# Substitutions in an antibody Fv against a bacterial HIT domain-containing protein

The target, a bacterial HIT domain-containing protein: MNPTIEKFGWPATLIAEFTHWVVLLRPAQPTLGSLILAAKSDATAFGDLPAQAHAELKTVTAAIETALGKAVGYAKINYLMLMMVDPHVHFHVIPRYEGTRSAAGLTVADSGWPGQPDLGSAVKLDSELDNVKAWMKNCFDNEMK

The starting Fv, with residues numbered sequentially along each chain: VH: EVQLQESGAELMKPGASVKISCKATGYKFELLIMEWIKQRPGHSLEWIGEILPLVGLTYYNEKVKGKVTFTADASSNTAYMQLSSLTSEDSAVYYCARFFGGIDYWGQGTTLTVSS VL: DIELTQSPATLSVTPGDSVSLSCRASQSVSQSLHWYQQKSHESPRLLIKYASESVSGIPSRFSGSGSGTDFTLSINSVETEDFGVYFCQQSLELPYTFGGGTKLDIK

Backbone model:
Amino acid sequence: MNPTIEKFGWPATLIAEFTHWVVLLRPAQPTLGSLILAAKSDATAFGDLPAQAHAELKTVTAAIETALGKAVGYAKINYLMLMMVDPHVHFHVIPRYEGTRSAAGLTVADSGWPGQPDLGSAVKLDSELDNVKAWMKNCFDNEMK
Amino acid sequence: EVQLQESGAELMKPGASVKISCKATGYKFELLIMEWIKQRPGHSLEWIGEILPLVGLTYYNEKVKGKVTFTADASSNTAYMQLSSLTSEDSAVYYCARFFGGIDYWGQGTTLTVSS
Amino acid sequence: DIELTQSPATLSVTPGDSVSLSCRASQSVSQSLHWYQQKSHESPRLLIKYASESVSGIPSRFSGSGSGTDFTLSINSVETEDFGVYFCQQSLELPYTFGGGTKLDIK
Repeated sequence: MNPTIEKFGWPATLIAEFTHWVVLLRPAQPTLGSLILAAKSDATAFGDLPAQAHAELKTVTAAIETALGKAVGYAKINYLMLMMVDPHVHFHVIPRYEGTRSAAGLTVADSGWPGQPDLGSAVKLDSELDNVKAWMKNCFDNEMK
Repeated sequence: EVQLQESGAELMKPGASVKISCKATGYKFELLIMEWIKQRPGHSLEWIGEILPLVGLTYYNEKVKGKVTFTADASSNTAYMQLSSLTSEDSAVYYCARFFGGIDYWGQGTTLTVSS
Repeated sequence: DIELTQSPATLSVTPGDSVSLSCRASQSVSQSLHWYQQKSHESPRLLIKYASESVSGIPSRFSGSGSGTDFTLSINSVETEDFGVYFCQQSLELPYTFGGGTKLDIK
């Protein structure tokens, strides 16, 4: 896996793997259910991904939105491509909602609602990582059934 | 429960074409990668390629380029593999299989025998 | 293509023995390495994913370890039902590849 994927904790954070993309649990949770959608390519510009990686995004985003919609009941979903420090192509996937959501012993408010996501207020997962990952994997597994 | 049901055994002559089917039940067929895998008697498993049914995106092992074509029919939850210009080297068991964190569900295998 | 080399090719054991099966990659596959069991006349079955992650429904006597190029499948206290061929497979890059297999026989 490229260095950006490894820096986001792969494989410990891995929720789902596709041919050109991996879906990782975001180690810090600005909202509950926040993910990293990372390209496996070494490309450092979105337009430089293989054409088939762009095509696969339709399936990958459908899977993410189905699973997160059920898991957290978000009102909006944000895909943020920043890549300022971690240079390989990836999105921060941030489910947005009013108030709070709770799962796996964690309660997270969307402190940026209804404005832009507040990445600075993210809940860092430490001892909770395994529980939150297990919850999210179960949500993906169930919705892919 | 997840199940992959392949079409039955095929006995074919050299030069013919064959289409093997794989019917998926128990999961969202369109959203997950379907792998195709070949195993000749006494040999290891060989990855032939894969299809992503929602968008029809296909990948083929370079070794089988031009011999194999994958298709999928979302309305019947069925994936297909067509092999053309059959030779005795194509005699094998062919598996369809689902990739979701490894190859976690396999079809029962389709035995293809190519003999004159 | 990433080549996976499994050793030994055949391993004869008595039930109750503990064994280790090796898989070596020609280049790093990080932890994108999976293990399968294939019994005679059956489809393969996923045993271990991502080098060491357990699979639901697989007995706990199966475990995996390794990263990069060197991987091990361990079977603690082999049972008669464990006979068959064991394959490693990498999913880091296309084309996906399998090892040549290790056959586990009763002594």

Nothing here was tested at the bench, so every structure and every effect on binding is a model's prediction.

## 1. Light-chain S32G

With light-chain S32G, binding was likely to be far poorer than for the starting sequence. Ser32, in CDR-L1, had rested against the target's Trp10, and the glycine variant could not be placed reliably on the target. Glycine removes the side chain and frees the backbone, so it may have cost both the contact and some of the loop's shape. The starting sequence remained the parent.

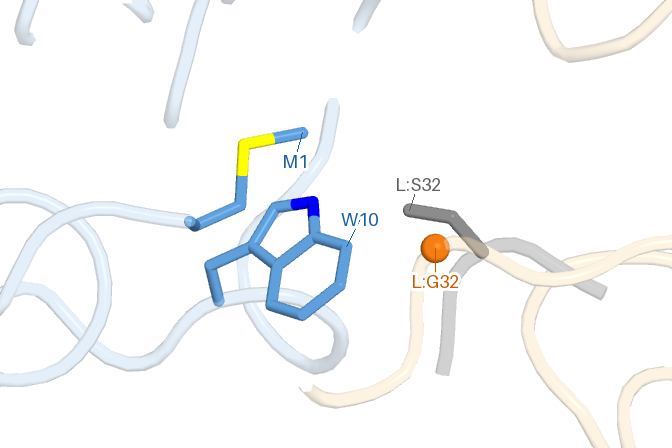
Light-chain S32G near target Met1 and Trp10, with the old side chain gray, the new one orange and target residues blue, as in all the close-ups. Each close-up shows one of several predicted models, with close polar atoms joined by dashes; the text counts only contacts that most of the models share.

## 2. Heavy-chain L31F and light-chain Q31L

The predicted affinity of the heavy-chain L31F, light-chain Q31L variant came out far behind the parent's. Heavy-chain Leu31 had lain against target Met144, and light-chain Gln31 against target Trp10 and Pro11. The new complex was too uncertain for its contacts to be read. A rigid phenyl ring might have crowded the first site, or a branched leucine might have fitted the second badly, but the pairing left the cause open. Neither substitution was kept.

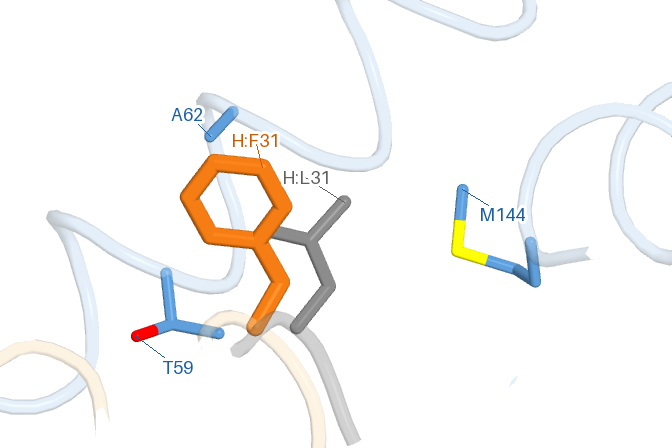
Heavy-chain L31F near target Thr59, Ala62 and Met144, with the variant laid onto the earlier design's pose.

## 3. Heavy-chain F100Y

Bearing heavy-chain F100Y, the binder was predicted to bind more strongly. Phe100, in CDR-H3, had sat against target Asp141 and Met144. Tyrosine preserved that packing and added a hydrogen bond to Asp141. A ring tipped with a hydroxyl plausibly suited a spot where a greasy side chain lay beside an acidic one.

Elsewhere, light-chain Ser30 gained a hydrogen bond to target Trp10, while heavy-chain Lys28 lost its packing against target Met144. This design became the parent sequence.

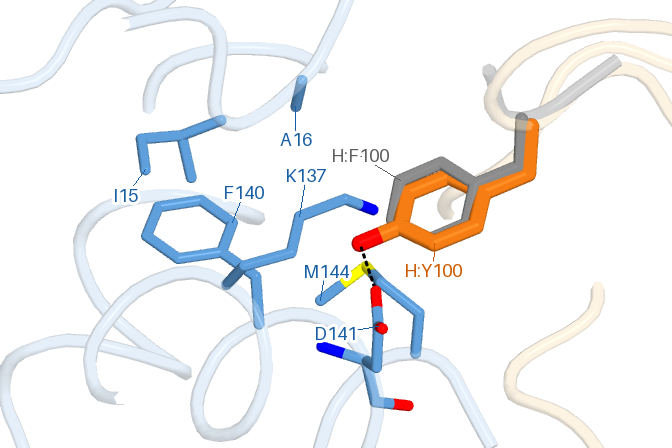
Heavy-chain F100Y with target Ile15, Ala16, Lys137, Phe140, Asp141 and Met144.

## 4. Light-chain S32M and S91R

As long as light-chain S32M and S91R were both included, the binder was expected to outbind the parent. In the parent's model, Ser32 only grazed target Met1 and Trp10, whereas the longer, flexible methionine settled against both and reached target Glu17. In CDR-L3, Ser91 had been marginally in touch with target Glu17 and Lys40. Arginine merely brushed Glu17, with no salt bridge.

The contacts pointed toward methionine, although neither substitution was tried alone and arginine's charge might also have helped near the glutamate. Light-chain Ser30 lost its hydrogen bond to target Trp10, and heavy-chain Ile33 its contact with target Phe18. Both substitutions were carried forward.

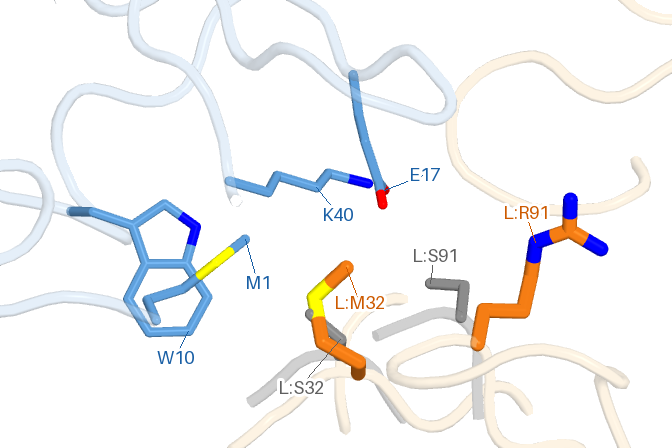
Light-chain S32M and S91R with target Met1, Trp10, Glu17 and Lys40.

## 5. Heavy-chain G26F and light-chain R91Y

Going by the prediction, my guess was that heavy-chain G26F with light-chain R91Y weakened binding severely. Gly26 had only skimmed target Lys145, and Arg91 target Glu17, yet the variant yielded no trustworthy binding geometry. Such faint contacts did not explain the drop. Glycine at the start of CDR-H1 often adopts a backbone shape that other residues resist, and tyrosine might have been awkward in CDR-L3, so either could have been responsible. The parent was retained.

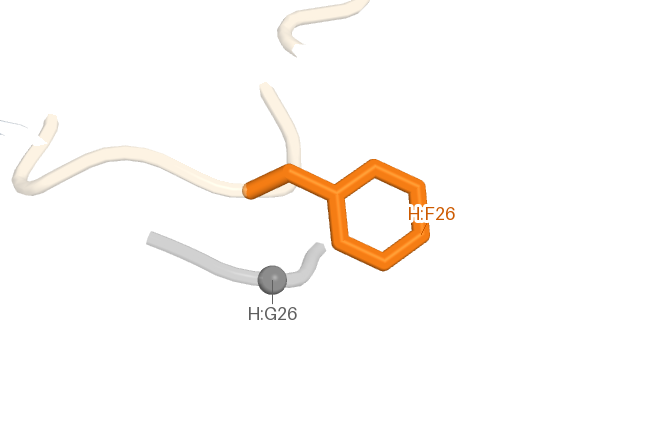
Heavy-chain G26F, with no target residue close enough to be drawn.

## 6. Heavy-chain L31I

For the heavy-chain L31I variant, we expected binding to be weaker than the parent's. Leucine and isoleucine both contacted target Met144, so the contacts alone gave no reason. Isoleucine is the same size but branches closer to the backbone, and I inferred that this CDR-H1 position was sensitive to shape as well as hydrophobicity. Leu31 stayed.

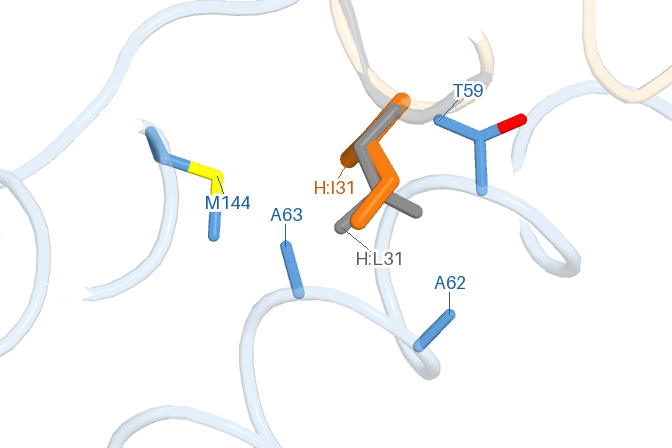
Heavy-chain L31I with target Thr59, Ala62, Ala63 and Met144.

## 7. Heavy-chain L32S and light-chain Q31M

If heavy-chain L32S and light-chain Q31M were made together, binding was likely to be comparable to the parent's. Shrinking heavy-chain Leu32 to serine left only a glancing contact with target Met144, while heavy-chain Arg98 gained a hydrogen bond to that residue's backbone. Light-chain Met31 leaned on target Trp10, as glutamine had. Both positions may have been tolerant, or a loss at one may have offset a gain at the other. The pair was not adopted.

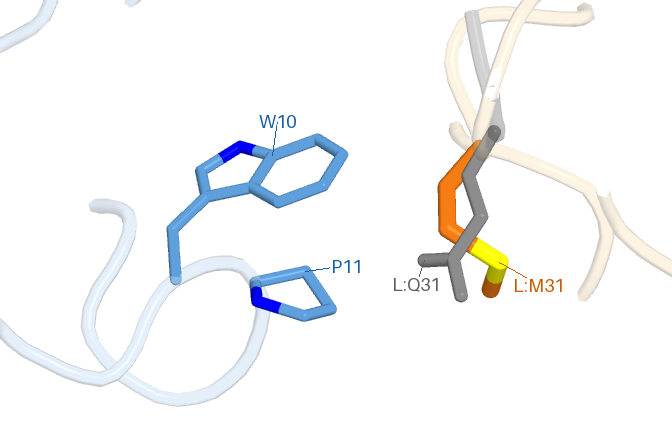
Light-chain Q31M with target Trp10 and Pro11.

## 8. Heavy-chain Y59L

Set against the parent, the computed affinity of the heavy-chain Y59L variant came out behind. Tyr59, in CDR-H2, had lain against target Thr19 and Gln52 and hydrogen-bonded to target His20. Leucine, shorter and without a hydroxyl, lost that bond and scarcely reached the other two residues. Heavy-chain Leu57 picked up a contact with target Ala55, apparently too little to compensate. This polar patch seemed to reward both reach and hydrogen bonding, and Tyr59 was kept.

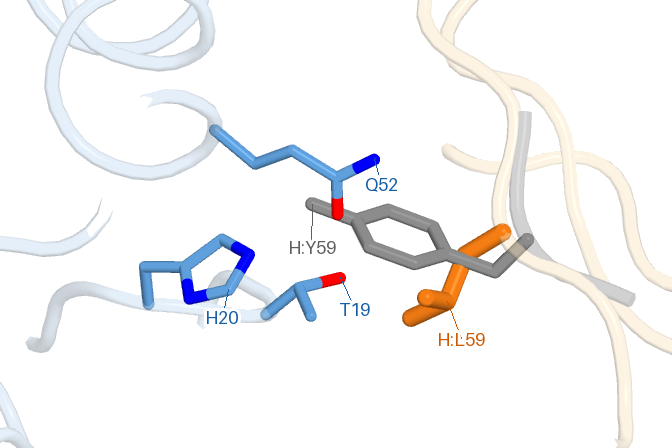
Heavy-chain Y59L with target Thr19, His20 and Gln52.

## 9. Light-chain Y50M

Bearing light-chain Y50M, the binder was predicted to bind much less strongly. Tyr50, in CDR-L2, had nestled against target Leu14 and Glu17 and made a hydrogen bond to the glutamate. With methionine, the model found no dependable placement for the Fv. Methionine offers hydrophobic bulk but neither a flat ring nor a donor for the carboxylate, and either lack could have mattered. The parent stood.

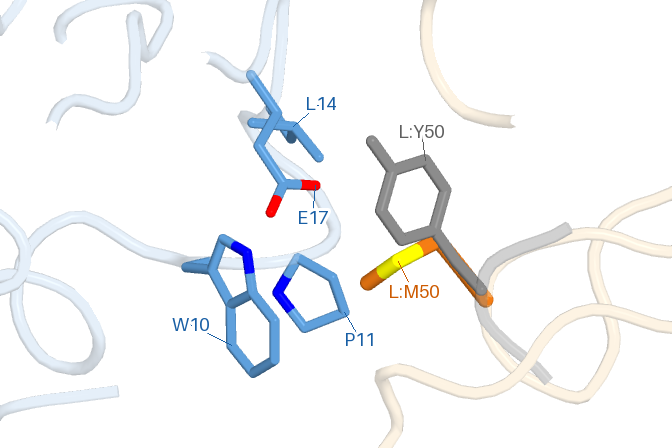
Light-chain Y50M with target Trp10, Pro11, Leu14 and Glu17.

## 10. Light-chain Y50T

With light-chain Y50T included, the binder was expected to underperform the parent by a wide margin. The modelled complex was again unreliable. Threonine has a hydroxyl, but holds it close to the backbone, probably too far from target Glu17 and with little bulk to cover target Leu14. Together with the methionine result, this suggested that the site needed tyrosine's combination of a ring and a distant hydroxyl. Tyr50 remained.

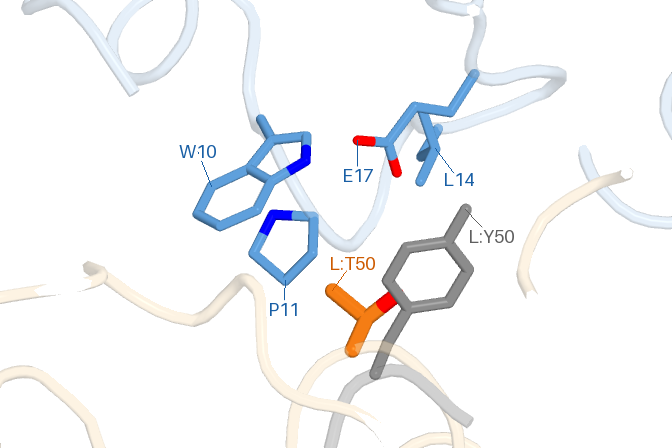
Light-chain Y50T with target Trp10, Pro11, Leu14 and Glu17.

## 11. Light-chain S30G

My reading of the prediction was that light-chain S30G weakened binding. Ser30 had been only lightly in contact with target Met1 and Trp10, and glycine made no consistent contact at all. Heavy-chain Tyr59 gained some packing against target His20. So small a lost contact explained little, and extra flexibility in CDR-L1 may have contributed, as suspected for light-chain S32G. The substitution was dropped.

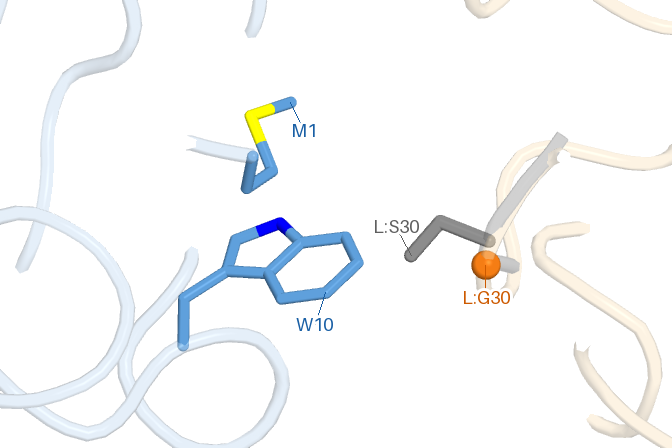
Light-chain S30G with target Met1 and Trp10.

## 12. Heavy-chain G101N

For the heavy-chain G101N variant, we expected binding to be much stronger than the parent's. Gly101, in CDR-H3, had made no lasting contact with the target. Asparagine formed hydrogen bonds to the backbone of target Ile15 and Glu17, both in a strand. Its short amide can donate and accept, which probably made it a good match for the exposed backbone groups there.

In addition, heavy-chain Lys28 gained a contact with target Thr66, and heavy-chain Ile33 recovered its contact with target Phe18. This design became the parent sequence.

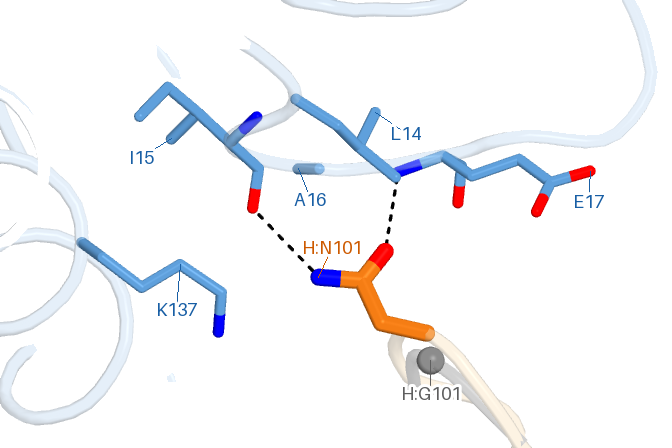
Heavy-chain G101N with target Leu14, Ile15, Ala16, Glu17 and Lys137.

## 13. Heavy-chain R98Y

If heavy-chain R98Y was made, binding was likely to be far poorer. Arg98, at the base of CDR-H3, had hardly met target Met144, whereas tyrosine hydrogen-bonded to its backbone. Heavy-chain Tyr27 also gained packing and a backbone hydrogen bond at Met144, and light-chain Tyr50 gained packing against target Glu17.

However, heavy-chain Lys28 lost its contact with target Thr66 and its hydrogen bonds to the backbone of target Glu143 and Met144. Arginine at this position often supports the neighboring loops, so the ring may have rearranged CDR-H1 at a cost that the new contacts could not repay. Arg98 was kept.

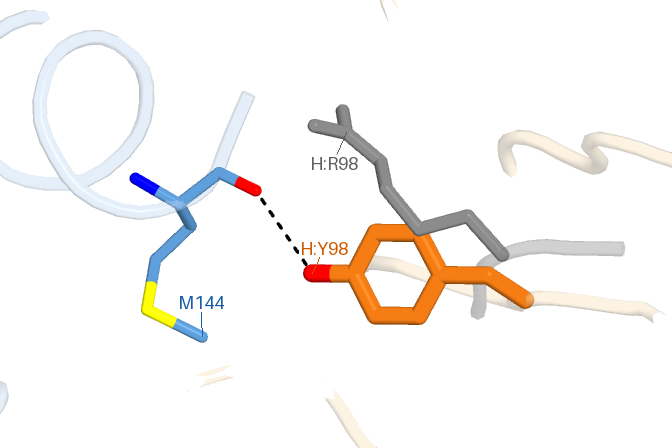
Heavy-chain R98Y with target Met144.

## 14. Heavy-chain N101H

The predicted affinity of the heavy-chain N101H variant fell far behind the parent's. Histidine kept a hydrogen bond to the backbone of target Ile15 and pressed against target Leu14 and Lys137, but lost asparagine's bond to the backbone of target Glu17. Heavy-chain Lys28 also left target Thr66. Since glycine and histidine both fared much worse than asparagine, the likely requirement was a compact group that bridged both backbone sites. Asn101 stayed.

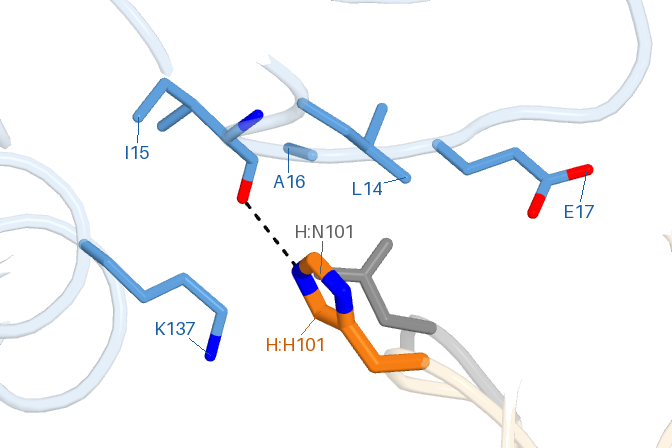
Heavy-chain N101H with target Leu14, Ile15, Ala16, Glu17 and Lys137.

## 15. Heavy-chain L57Q

Bearing heavy-chain L57Q, the binder was predicted to bind with about unchanged strength. Leu57, in CDR-H2, had rested on target Gln52 and Glu56. Glutamine stayed against Gln52 and hydrogen-bonded to its backbone, but gave up Glu56.

Elsewhere, heavy-chain Arg98 gained a hydrogen bond to the backbone of target Met144 as heavy-chain Lys28 lost one, and light-chain Tyr50 gained packing against target Glu17. These exchanges apparently balanced, and the parent was retained.

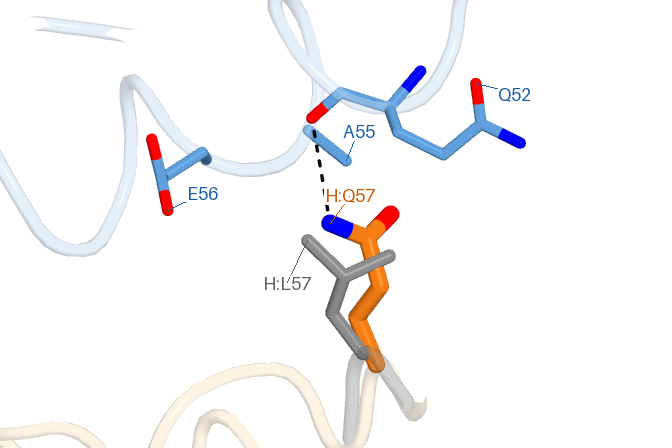
Heavy-chain L57Q with target Gln52, Ala55 and Glu56.

## The resulting Fv and what the predictions favored

The best design overall was design 12, which carried heavy-chain F100Y and G101N with light-chain S32M and S91R. Its interface was modelled with confidence, and it was predicted to bind far better than the starting Fv.

Its sequence: VH: EVQLQESGAELMKPGASVKISCKATGYKFELLIMEWIKQRPGHSLEWIGEILPLVGLTYYNEKVKGKVTFTADASSNTAYMQLSSLTSEDSAVYYCARFYNGIDYWGQGTTLTVSS VL: DIELTQSPATLSVTPGDSVSLSCRASQSVSQMLHWYQQKSHESPRLLIKYASESVSGIPSRFSGSGSGTDFTLSINSVETEDFGVYFCQQRLELPYTFGGGTKLDIK

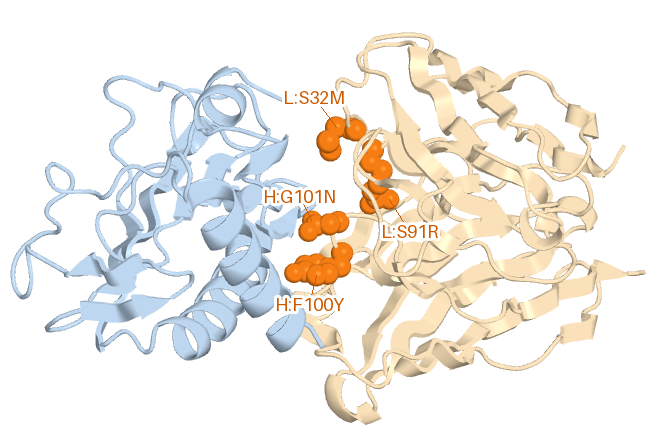
The whole final complex, with the target pale blue, the binder pale orange and the side chains that differ from the start as orange spheres.

Above all, the predictions favored well-placed hydrogen-bonding groups: a compact amide at heavy-chain 101 for the backbone of target Ile15 and Glu17, and tyrosines at light-chain 50, heavy-chain 59 and heavy-chain 100 for target Glu17, His20 and Asp141, respectively. They also favored leucine over isoleucine at heavy-chain 31, beside target Met144, and methionine at light-chain 32, beside target Met1 and Trp10, though the latter was tried only with light-chain Arg91. Heavy-chain Lys28, which formed a salt bridge with target Glu143, and the CDR-H2 residues Leu52, Leu54 and Val55 along the target's helix also contributed to the modelled interface but were never varied.

Heavy-chain 57 accepted either leucine or glutamine. The changes to avoid, by these predictions, were glycine at light-chain 30 or 32, giving up the tyrosine at light-chain 50 or heavy-chain 59, and rings in place of heavy-chain Arg98 or Asn101, even where they brought new contacts.